# Minibinder design against the phage gp6-like head-tail connector protein

The target was the phage gp6-like head-tail connector protein.

Target sequence: MAANLETLKSSLRIDGDDDDELLKGYLSAATSYIKQAIGDENSVPGFYETEGVSNLFETAVYALAGSYWYYRTSITSNTVNPVDLVVDSIIGQLRGLYNQKQDEVNDNGN

Starting binder: SRIREAARELLQDKDEELVDRIEDFFDEYGVTDEEFDRDYRNIPSLSAALIALWEIAASDDEDAREEAREIIEAVEELEQ

Folding the sequences together gives this model.
């Protein structure tokens, strides 16, 4: 369910393991960014493991981590990247679900 | 400083001592605000701070990478 290094490497067509630690770092940074944009796990326990959520979350993590790789290793051909639009769309969708789930938690705790 | 602001965003203001540690670490290893702004211009500030730490952790500098990994571990413990 969690984003993994081998899937990221496959999507970027990276065959070796020389950059594994760096790529793990990009996955970590992408995960942190997306979770801060949507909401923390303490307020809605298990949110990112929920079916439907986990697939979109992982898609956003891979897309964002891949963009970090391109920004840090690529030539100057990157400008406005469609990855940003996809990631923003996913964040918006999950933010809505997060707020709905958070309201349900609050109502039940009353 | 841009580095301090990025570190505060990363830690969500939860640990000012760790923000100080990150800023001191970047100063020690020669990462200036100008270089940080230039090199990470296209990356959101909170991600840039963490990516810079990971890039040092992946570097050939044995002492710097060890401390970078310790700082990253502390950041990850706060996110739990």
């Amino acid at each position: 369910m969690a984003a993994n290094l081998e899937t990221l490497k496959s999507s970027l067509r990276i065959d070796g393991d020389d950059d594994d630690e760096l790529l793990k770092g990009y996955l970590s940074a992408a995960t942190s960014y997306i979770k801060q944009a949507i909401g923390d796990e303490n307020s809605v326990p298990g949110f990112y493991e929920t079916e439907g959520v986990s697939n979109l979350f992982e898609t956003a993590v891979y897309a964002l981590a891949g963009s970090y790789w391109y920004y840090r290793t690529s030539i100057t051909s990157n400008t406005v990247n469609p990855v940003d639009l996809v990631v923003d769309s996913i964040i918006g969708q999950l933010r809505g679900l997060y707020n709905q789930k958070q309201d349900e938690v609050n109502d039940n705790g009353n | 400083s841009r580095i301090r602001e990025a570190a505060r965003e990363l830690l969500q203001d939860k640990d000012e001592e760790l923000v100080d540690r990150i800023e001191d670490f970047f100063d020690e290893y020669g990462v200036t605000d100008e270089e940080f702004d230039r090199d990470y211009r296209n990356i959101p500030s909170l991600s840039a701070a963490l990516i810079a730490l990971w890039e040092i952790a992946a570097s050939d500098d044995e002492d710097a990478r060890e401390e970078a990994r310790e700082i990253i571990e502390a950041v990850e413990e706060l996110e739990q």

Every structure and every judgment about binding here came from computation rather than experiment.

## Helix 4 and its neighbours

The first step changed the binder with Gln12→Lys, Trp54→Ala and Arg69→Glu. Gln12, in a loop, had rested on target Gln36, Trp54 on helix 4 had covered target Glu21 and Gly25, and Arg69 on helix 5 had formed a salt bridge with that glutamate. With these changes in place, the binder was predicted to fall far short of the reference (the best design so far, here the starting one). No reliable complex emerged, plausibly because a large ring was gone and an attraction had become a repulsion.

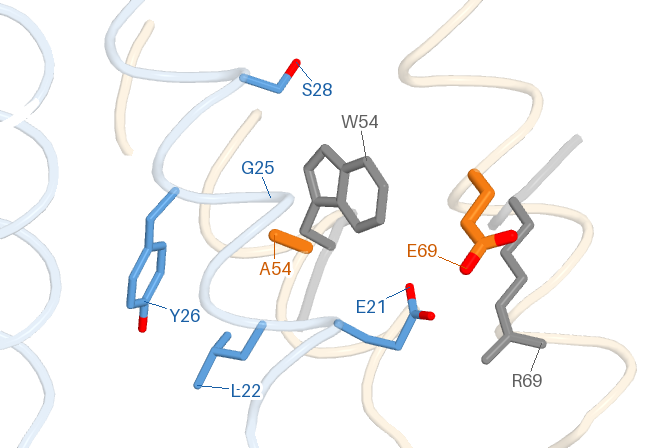
Trp54→Ala and Arg69→Glu are shown with old side chains gray, new ones orange, and target residues, including Glu21 and Gly25, blue. These views use one predicted model apiece and draw its polar contacts as dashes; the text counts only contacts that most of the models share.

Next came Ile43→Leu and Glu55→Ile. The binder's loop residue Ile43 had nestled against target Tyr68, Tyr71 and Arg72, while Glu55 on helix 4 had touched target Leu22, hydrogen-bonded to target Tyr26 and paired with target Arg72. This pair worsened predicted binding greatly. The binder's placement was uncertain, but isoleucine could have supplied neither of the glutamate's polar interactions.

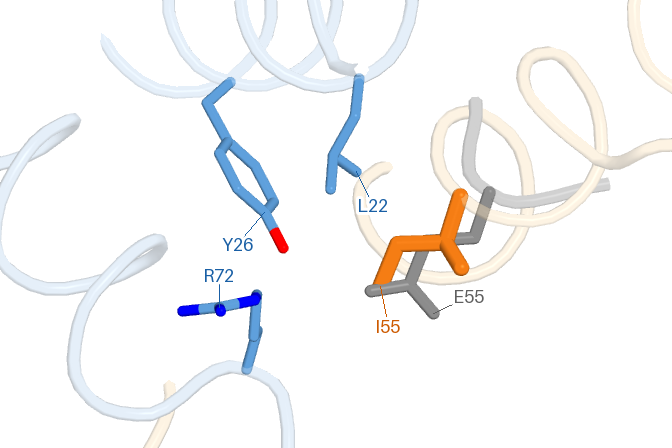
Glu55→Ile is shown beside target Leu22, Tyr26 and Arg72.

Gln12→Lys and Glu55→Leu revisited those positions, joined by Leu46→Asn on helix 4, where leucine had lain against target Tyr33 and Gln36. Under these changes, modelled binding was far worse. There was no dependable structure to inspect, though removing the acidic partner of target Arg72 was again a reasonable suspect.

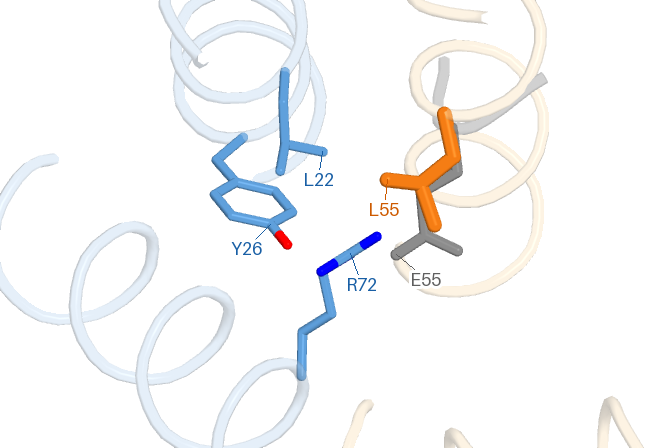
Glu55→Leu appears with target Leu22, Tyr26 and Arg72.

Ala58→Lys replaced a helix 4 residue that had only grazed target Glu21 and Leu22, and Arg69→Ala replaced the salt-bridge partner of that glutamate. If I had to sum up the prediction in a word, it would be worse, and by a lot. The binder found no convincing position, suggesting that a nearby lysine could not simply stand in for the arginine.

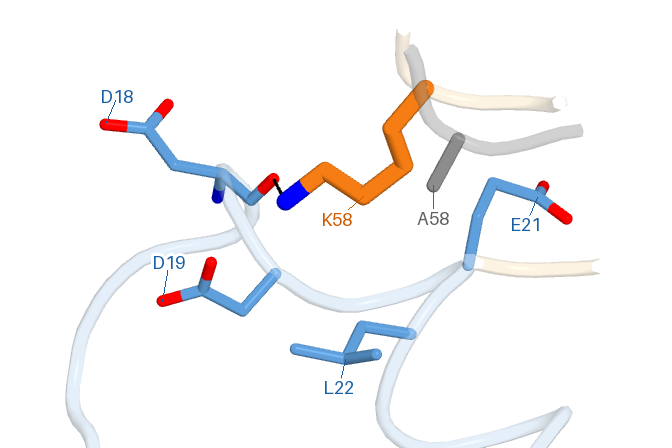
Ala58→Lys is drawn near target Asp18, Asp19, Glu21 and Leu22.

Another step combined Tyr40→Asp, Leu46→Tyr and Glu55→Ser. The binder's loop residue Tyr40 had leaned on and hydrogen-bonded to target Arg72, which Glu55 also held, and Leu46 had met target Tyr33 and Gln36. With all three in place, the binder badly underperformed the reference in the prediction. No trustworthy arrangement resulted, so an acid at position 40 apparently did not rescue this combination.

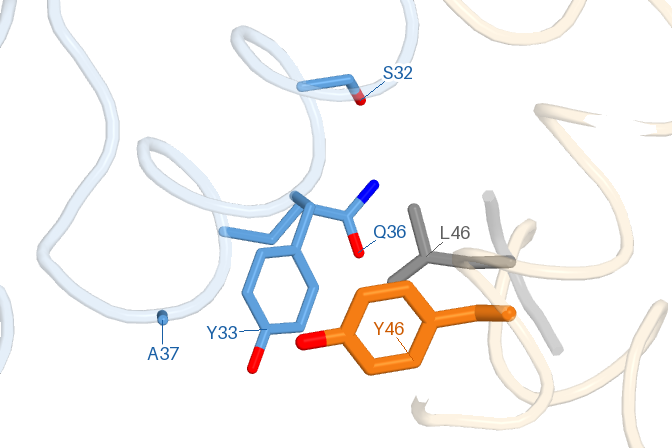
Leu46→Tyr is shown among target Ser32, Tyr33, Gln36 and Ala37.

## Along the target helix from Glu21 to Gln36

Trp54→Tyr altered the binder's ring over target Glu21 and Gly25, while Glu79→Leu replaced a helix 5 residue that had hydrogen-bonded to target Ser32. Consider this pair, which improved predicted binding greatly and became the reference. Tyr54 lay on target Gly25 and Ser28, and Leu79 just brushed target Ser32 and Gln36. The binder's Pro44 also reached target Tyr68, and its Ser47 hydrogen-bonded to the backbone of target Ala29. A smaller ring may have let helix 4 settle better over the flat patch that glycine leaves, though either change could have been responsible.

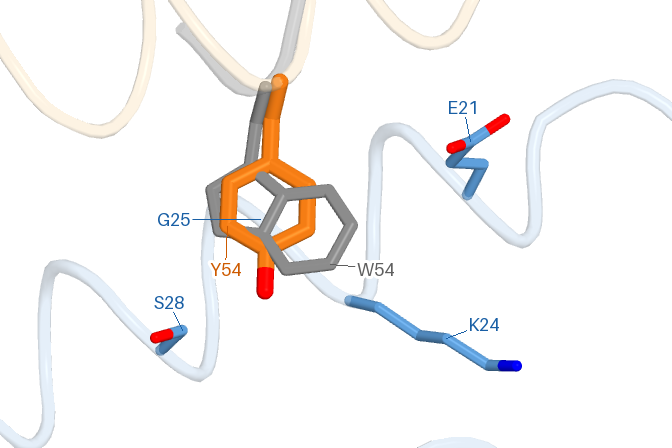
Trp54→Tyr appears with target Glu21, Lys24, Gly25 and Ser28.

On that background came Pro44→Gln, Leu50→Ala and Glu55→Leu. The loop proline had touched target Tyr33 and Tyr68, Leu50 on helix 4 had covered target Ser28 and Ala29, and Glu55 had still engaged target Leu22 and Arg72. Under these changes, computed binding was much worse. The complex was poorly defined, perhaps because loop stiffness, nonpolar packing and a salt bridge were given up together.

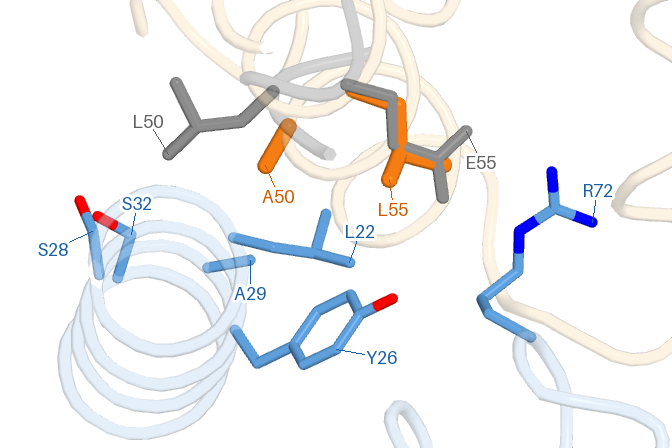
Glu55→Leu and Leu50→Ala are laid onto the earlier design's pose, near target Leu22, Ser28, Ala29 and Arg72.

The next changes were Arg41→Pro, Leu46→Gln and Leu50→Tyr. The binder's loop residue Arg41 had made no lasting contact, Leu46 had rested on target Tyr33 and Gln36, and Leu50 on target Ser28 and Ala29. In a word, the prediction was better, and all three were carried forward. Tyr50 kept the leucine's partners and added target Ser32, Gln46 stayed on target Tyr33 and hydrogen-bonded to target Gln36, and Pro41 skimmed target Tyr71. Tyr54 picked up target Glu21 and Lys24, although Ser47 lost its bond to target Ala29. Side chains combining bulk with a polar tip probably suited this partly polar surface.

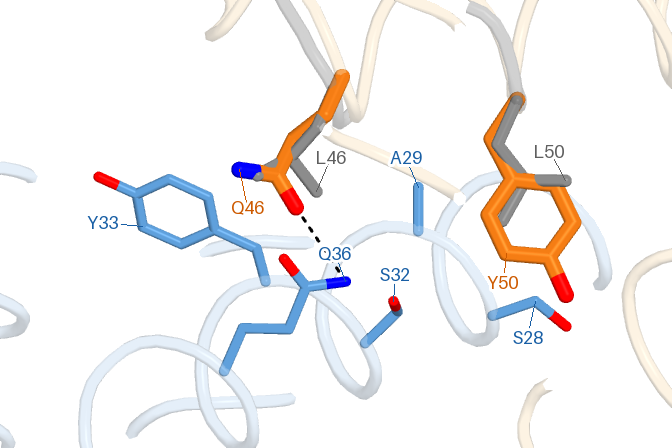
Leu50→Tyr and Leu46→Gln are shown facing target Ser28, Ala29, Ser32, Tyr33 and Gln36.

Ile51→Tyr came with Glu76→Tyr. Ile51 on helix 4 had sat among target Tyr26, Ala29 and Tyr68, and Glu76 on helix 5 had hydrogen-bonded to target Ser28. With both tyrosines in place, the binder was predicted to trail the reference by a wide margin. It could not be placed reliably, and the space around position 51 may have been too tight for a ring.

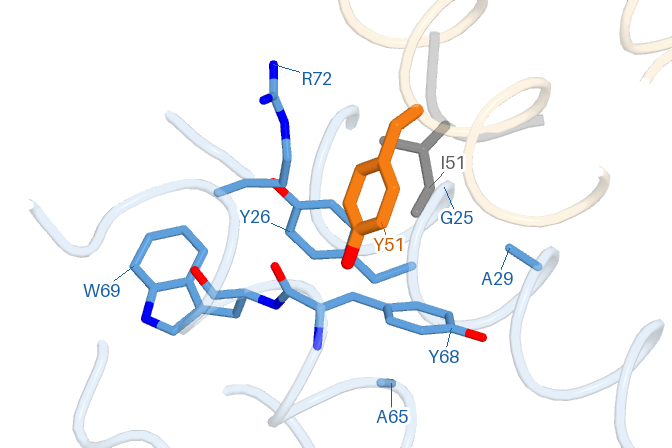
Ile51→Tyr is overlaid on the earlier design's pose, with target residues including Tyr26, Ala29 and Tyr68.

## The binder's loops and the charged contacts

Pro41→Leu, Asn42→Asp and Glu55→Lys followed. Both loop residues had met target Tyr71, the proline only faintly, and Glu55 had contacted target Leu22 and Arg72. This set sharply worsened modelled binding. Leu41 reached target Ser77, Asp42 stayed on target Tyr71 and Ser47 regained its bond to target Ala29, but Lys55 found no stable partner. The binder's Asp39, Tyr40 and Ile43 all let go of target Arg72, which suggested that Glu55 had been holding the arginine where they could reach it.

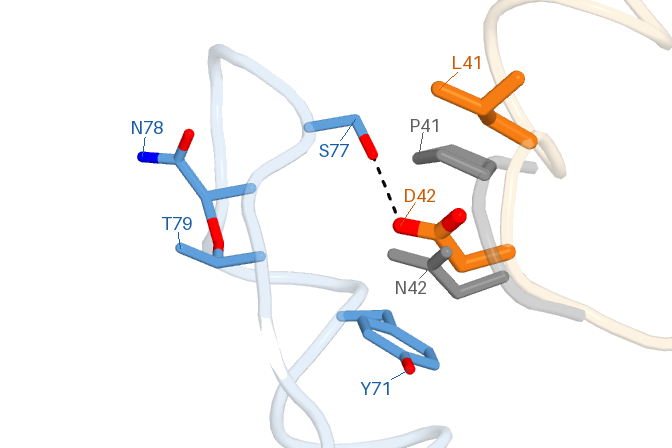
Asn42→Asp and Pro41→Leu appear near target Tyr71, Ser77, Asn78 and Thr79.

The following step made Pro44→Ser, Ile51→Val and Arg69→Met. The proline had lain against target Tyr33 and Tyr68, the isoleucine against target Tyr26, Ala29 and Tyr68, and the arginine had paired with target Glu21. Under these changes, expected binding was far worse. No clear binding mode remained, and a looser loop, a shorter side chain and a missing charge could each have contributed.

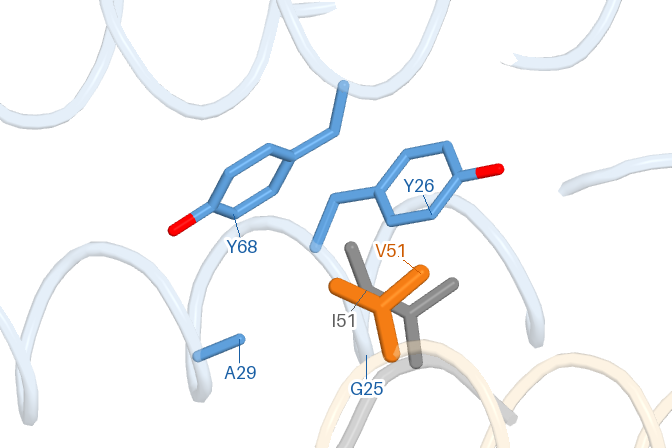
Ile51→Val is shown with target Gly25, Tyr26, Ala29 and Tyr68.

Then came Gln12→Thr, Tyr40→Gln and Tyr54→Arg. Gln12 had touched target Gln36, Tyr40 had rested on target Arg72, and Tyr54 had spanned target Glu21, Lys24, Gly25 and Ser28. My word for the computed result would be worse, and heavily so. The geometry was unresolved, but two flat rings had given way to flexible chains, and Arg54 may have been repelled by target Lys24.

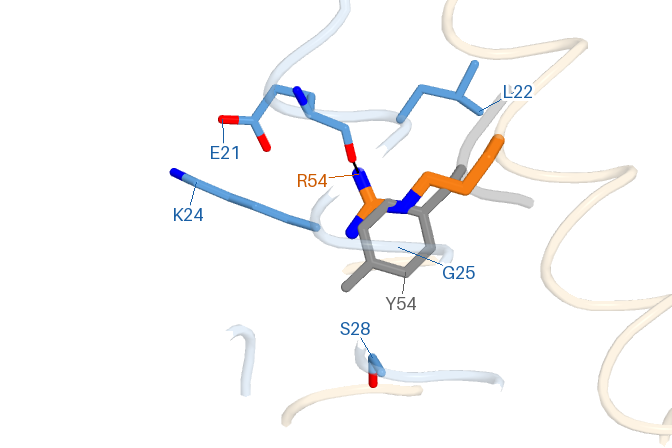
Tyr54→Arg is drawn with target residues including Glu21, Lys24, Gly25 and Ser28.

Gln12→Gly and Arg69→Ile replaced the partners of target Gln36 and Glu21, alongside Asp39→Tyr on helix 3, where the aspartate had made a backbone hydrogen bond to target Arg72. With these in place, the binder fell well below the reference in predicted binding. Tyr39 kept the backbone bond, but Gly12 and Ile69 disengaged, Tyr54 lost target Glu21, and Ala58 lost target Leu22. Removing the salt bridge likely loosened that end of the interface.

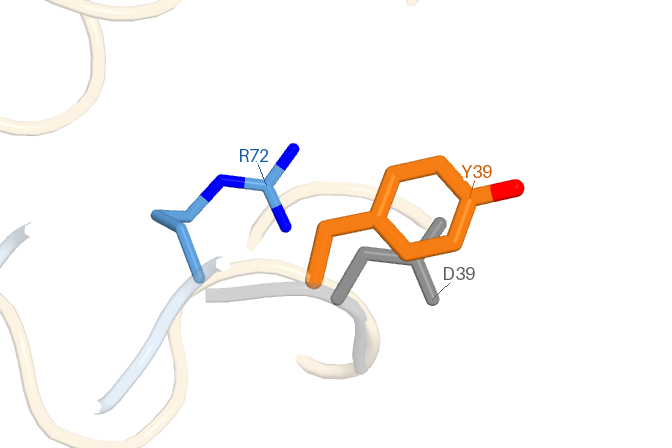
Asp39→Tyr is shown beside target Arg72.

## The contact face of helix 4 and its edges

Ile51→Val returned, this time with Ala57→Leu on the same helix. Ile51 had bridged target Tyr26, Ala29 and Tyr68, whereas Ala57 had scarcely reached target Glu21. Consider this pair, which worsened predicted binding, though less drastically. Leu57 settled on target Glu21 and Ser47 bonded to the backbone of target Ala29, but Val51 kept only target Tyr26. The binder's Tyr54 and Ala58 both lost target Glu21, and Tyr54 also lost target Lys24. Valine seemed too short for its space, and leucine may have displaced its neighbours.

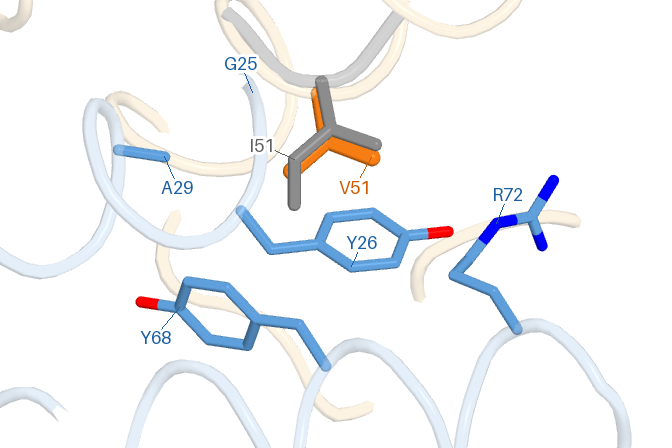
Ile51→Val appears among target Gly25, Tyr26, Ala29, Tyr68 and Arg72.

Ser47→Asn, Ala58→Leu and Glu76→Ala came next. Ser47 had touched and hydrogen-bonded to target Tyr68, Ala58 had fitted against target Glu21 and Leu22, and Glu76 had bonded to target Ser28. Under these changes, modelled binding was far worse. Without a credible complex, I could only infer that larger residues crowded the close-fitting positions, or that the lost hydrogen bond mattered.

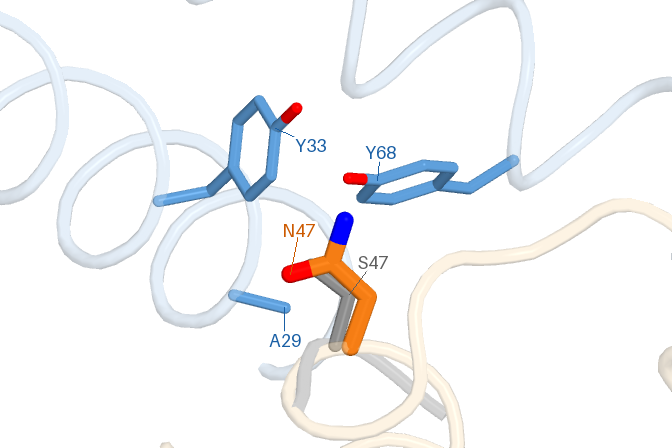
Ser47→Asn is placed on the earlier design's pose, beside target Ala29, Tyr33 and Tyr68.

Another step made Glu28→Arg on helix 2, Asp39→Glu on helix 3 and Ile56→Phe on helix 4. Of these binder residues, only Asp39 had consistently met the target, through its backbone bond to target Arg72. In a word, the prediction was better, and this became the reference. Glu39 kept that bond, while Arg28 and Phe56 made no regular contact. Ala57 now pressed on target Glu21, and Gln46 lost its hydrogen bond to target Gln36. The contacts did not really explain the gain.

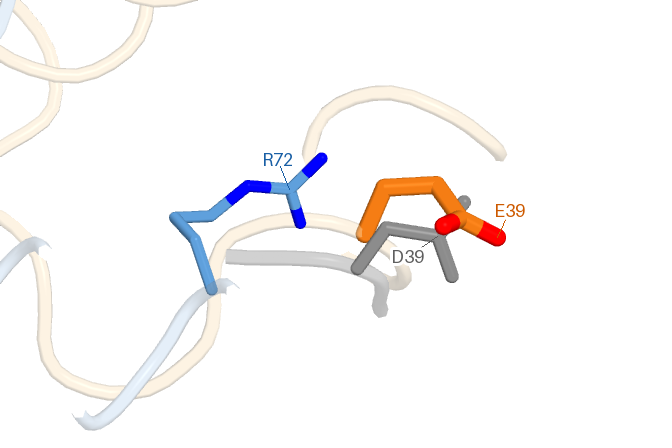
Asp39→Glu is shown beside target Arg72.

Leu10→Ile on helix 1 was combined with Ala58→Val and Glu76→Ile. Leu10 had made a backbone hydrogen bond to target Gln36, Ala58 had sat against target Glu21 and Leu22, and Glu76 had bonded to target Ser28. With these in place, the binder was predicted to do much worse than the reference. Its position was left uncertain. All three new residues were beta-branched, which can strain helices, and valine may also have crowded position 58.

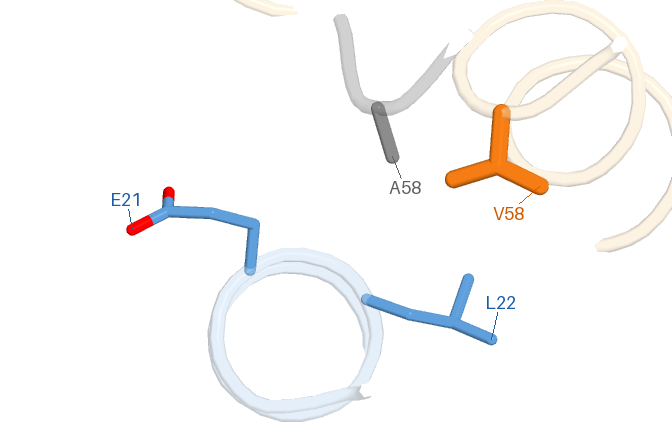
Ala58→Val appears next to target Glu21 and Leu22.

## The interface as a whole

The best design carried Glu28→Arg, Asp39→Glu, Arg41→Pro, Leu46→Gln, Leu50→Tyr, Trp54→Tyr, Ile56→Phe and Glu79→Leu. It had a confidently modelled interface and was predicted to bind far better than the start.

Final binder: SRIREAARELLQDKDEELVDRIEDFFDRYGVTDEEFDREYPNIPSQSAAYIALYEFAASDDEDAREEAREIIEAVEELLQ

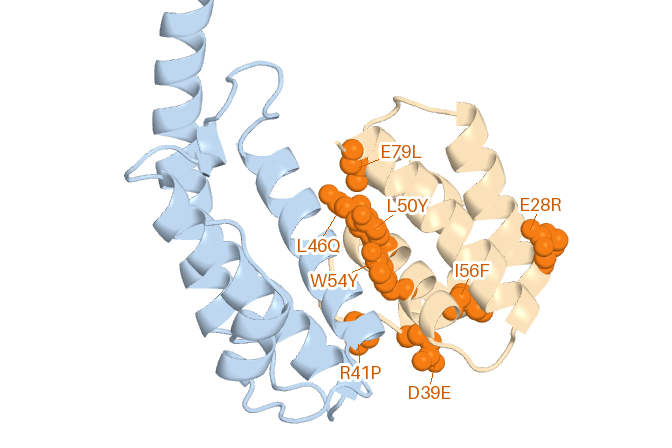
The whole final complex is shown with the target pale blue, the binder pale orange, and side chains that differ from the start as orange spheres.

Every step bundled changes, so the preferences at individual positions were inferences. The predictions favored an interface carried by binder helix 4, with tyrosines at 50 and 54 over the target's small Gly25, Ser28 and Ala29. They favored isoleucine at 51, between target Tyr26 and Tyr68, and small residues at 47 and 58. Around this core, the favored binders kept Tyr40, Ile43 and Pro44 against the target's cluster of tyrosines and Arg72, Gln12 on target Gln36, and Glu76 bonded to target Ser28.

The most often repeated pattern concerned charge: every variant lacking binder Glu55, opposite target Arg72, or binder Arg69, opposite target Glu21, was predicted to bind far worse. The predictions favored keeping both salt bridges, and avoiding a nonaromatic residue at 54, a larger or smaller one at 51, and added bulk at 58.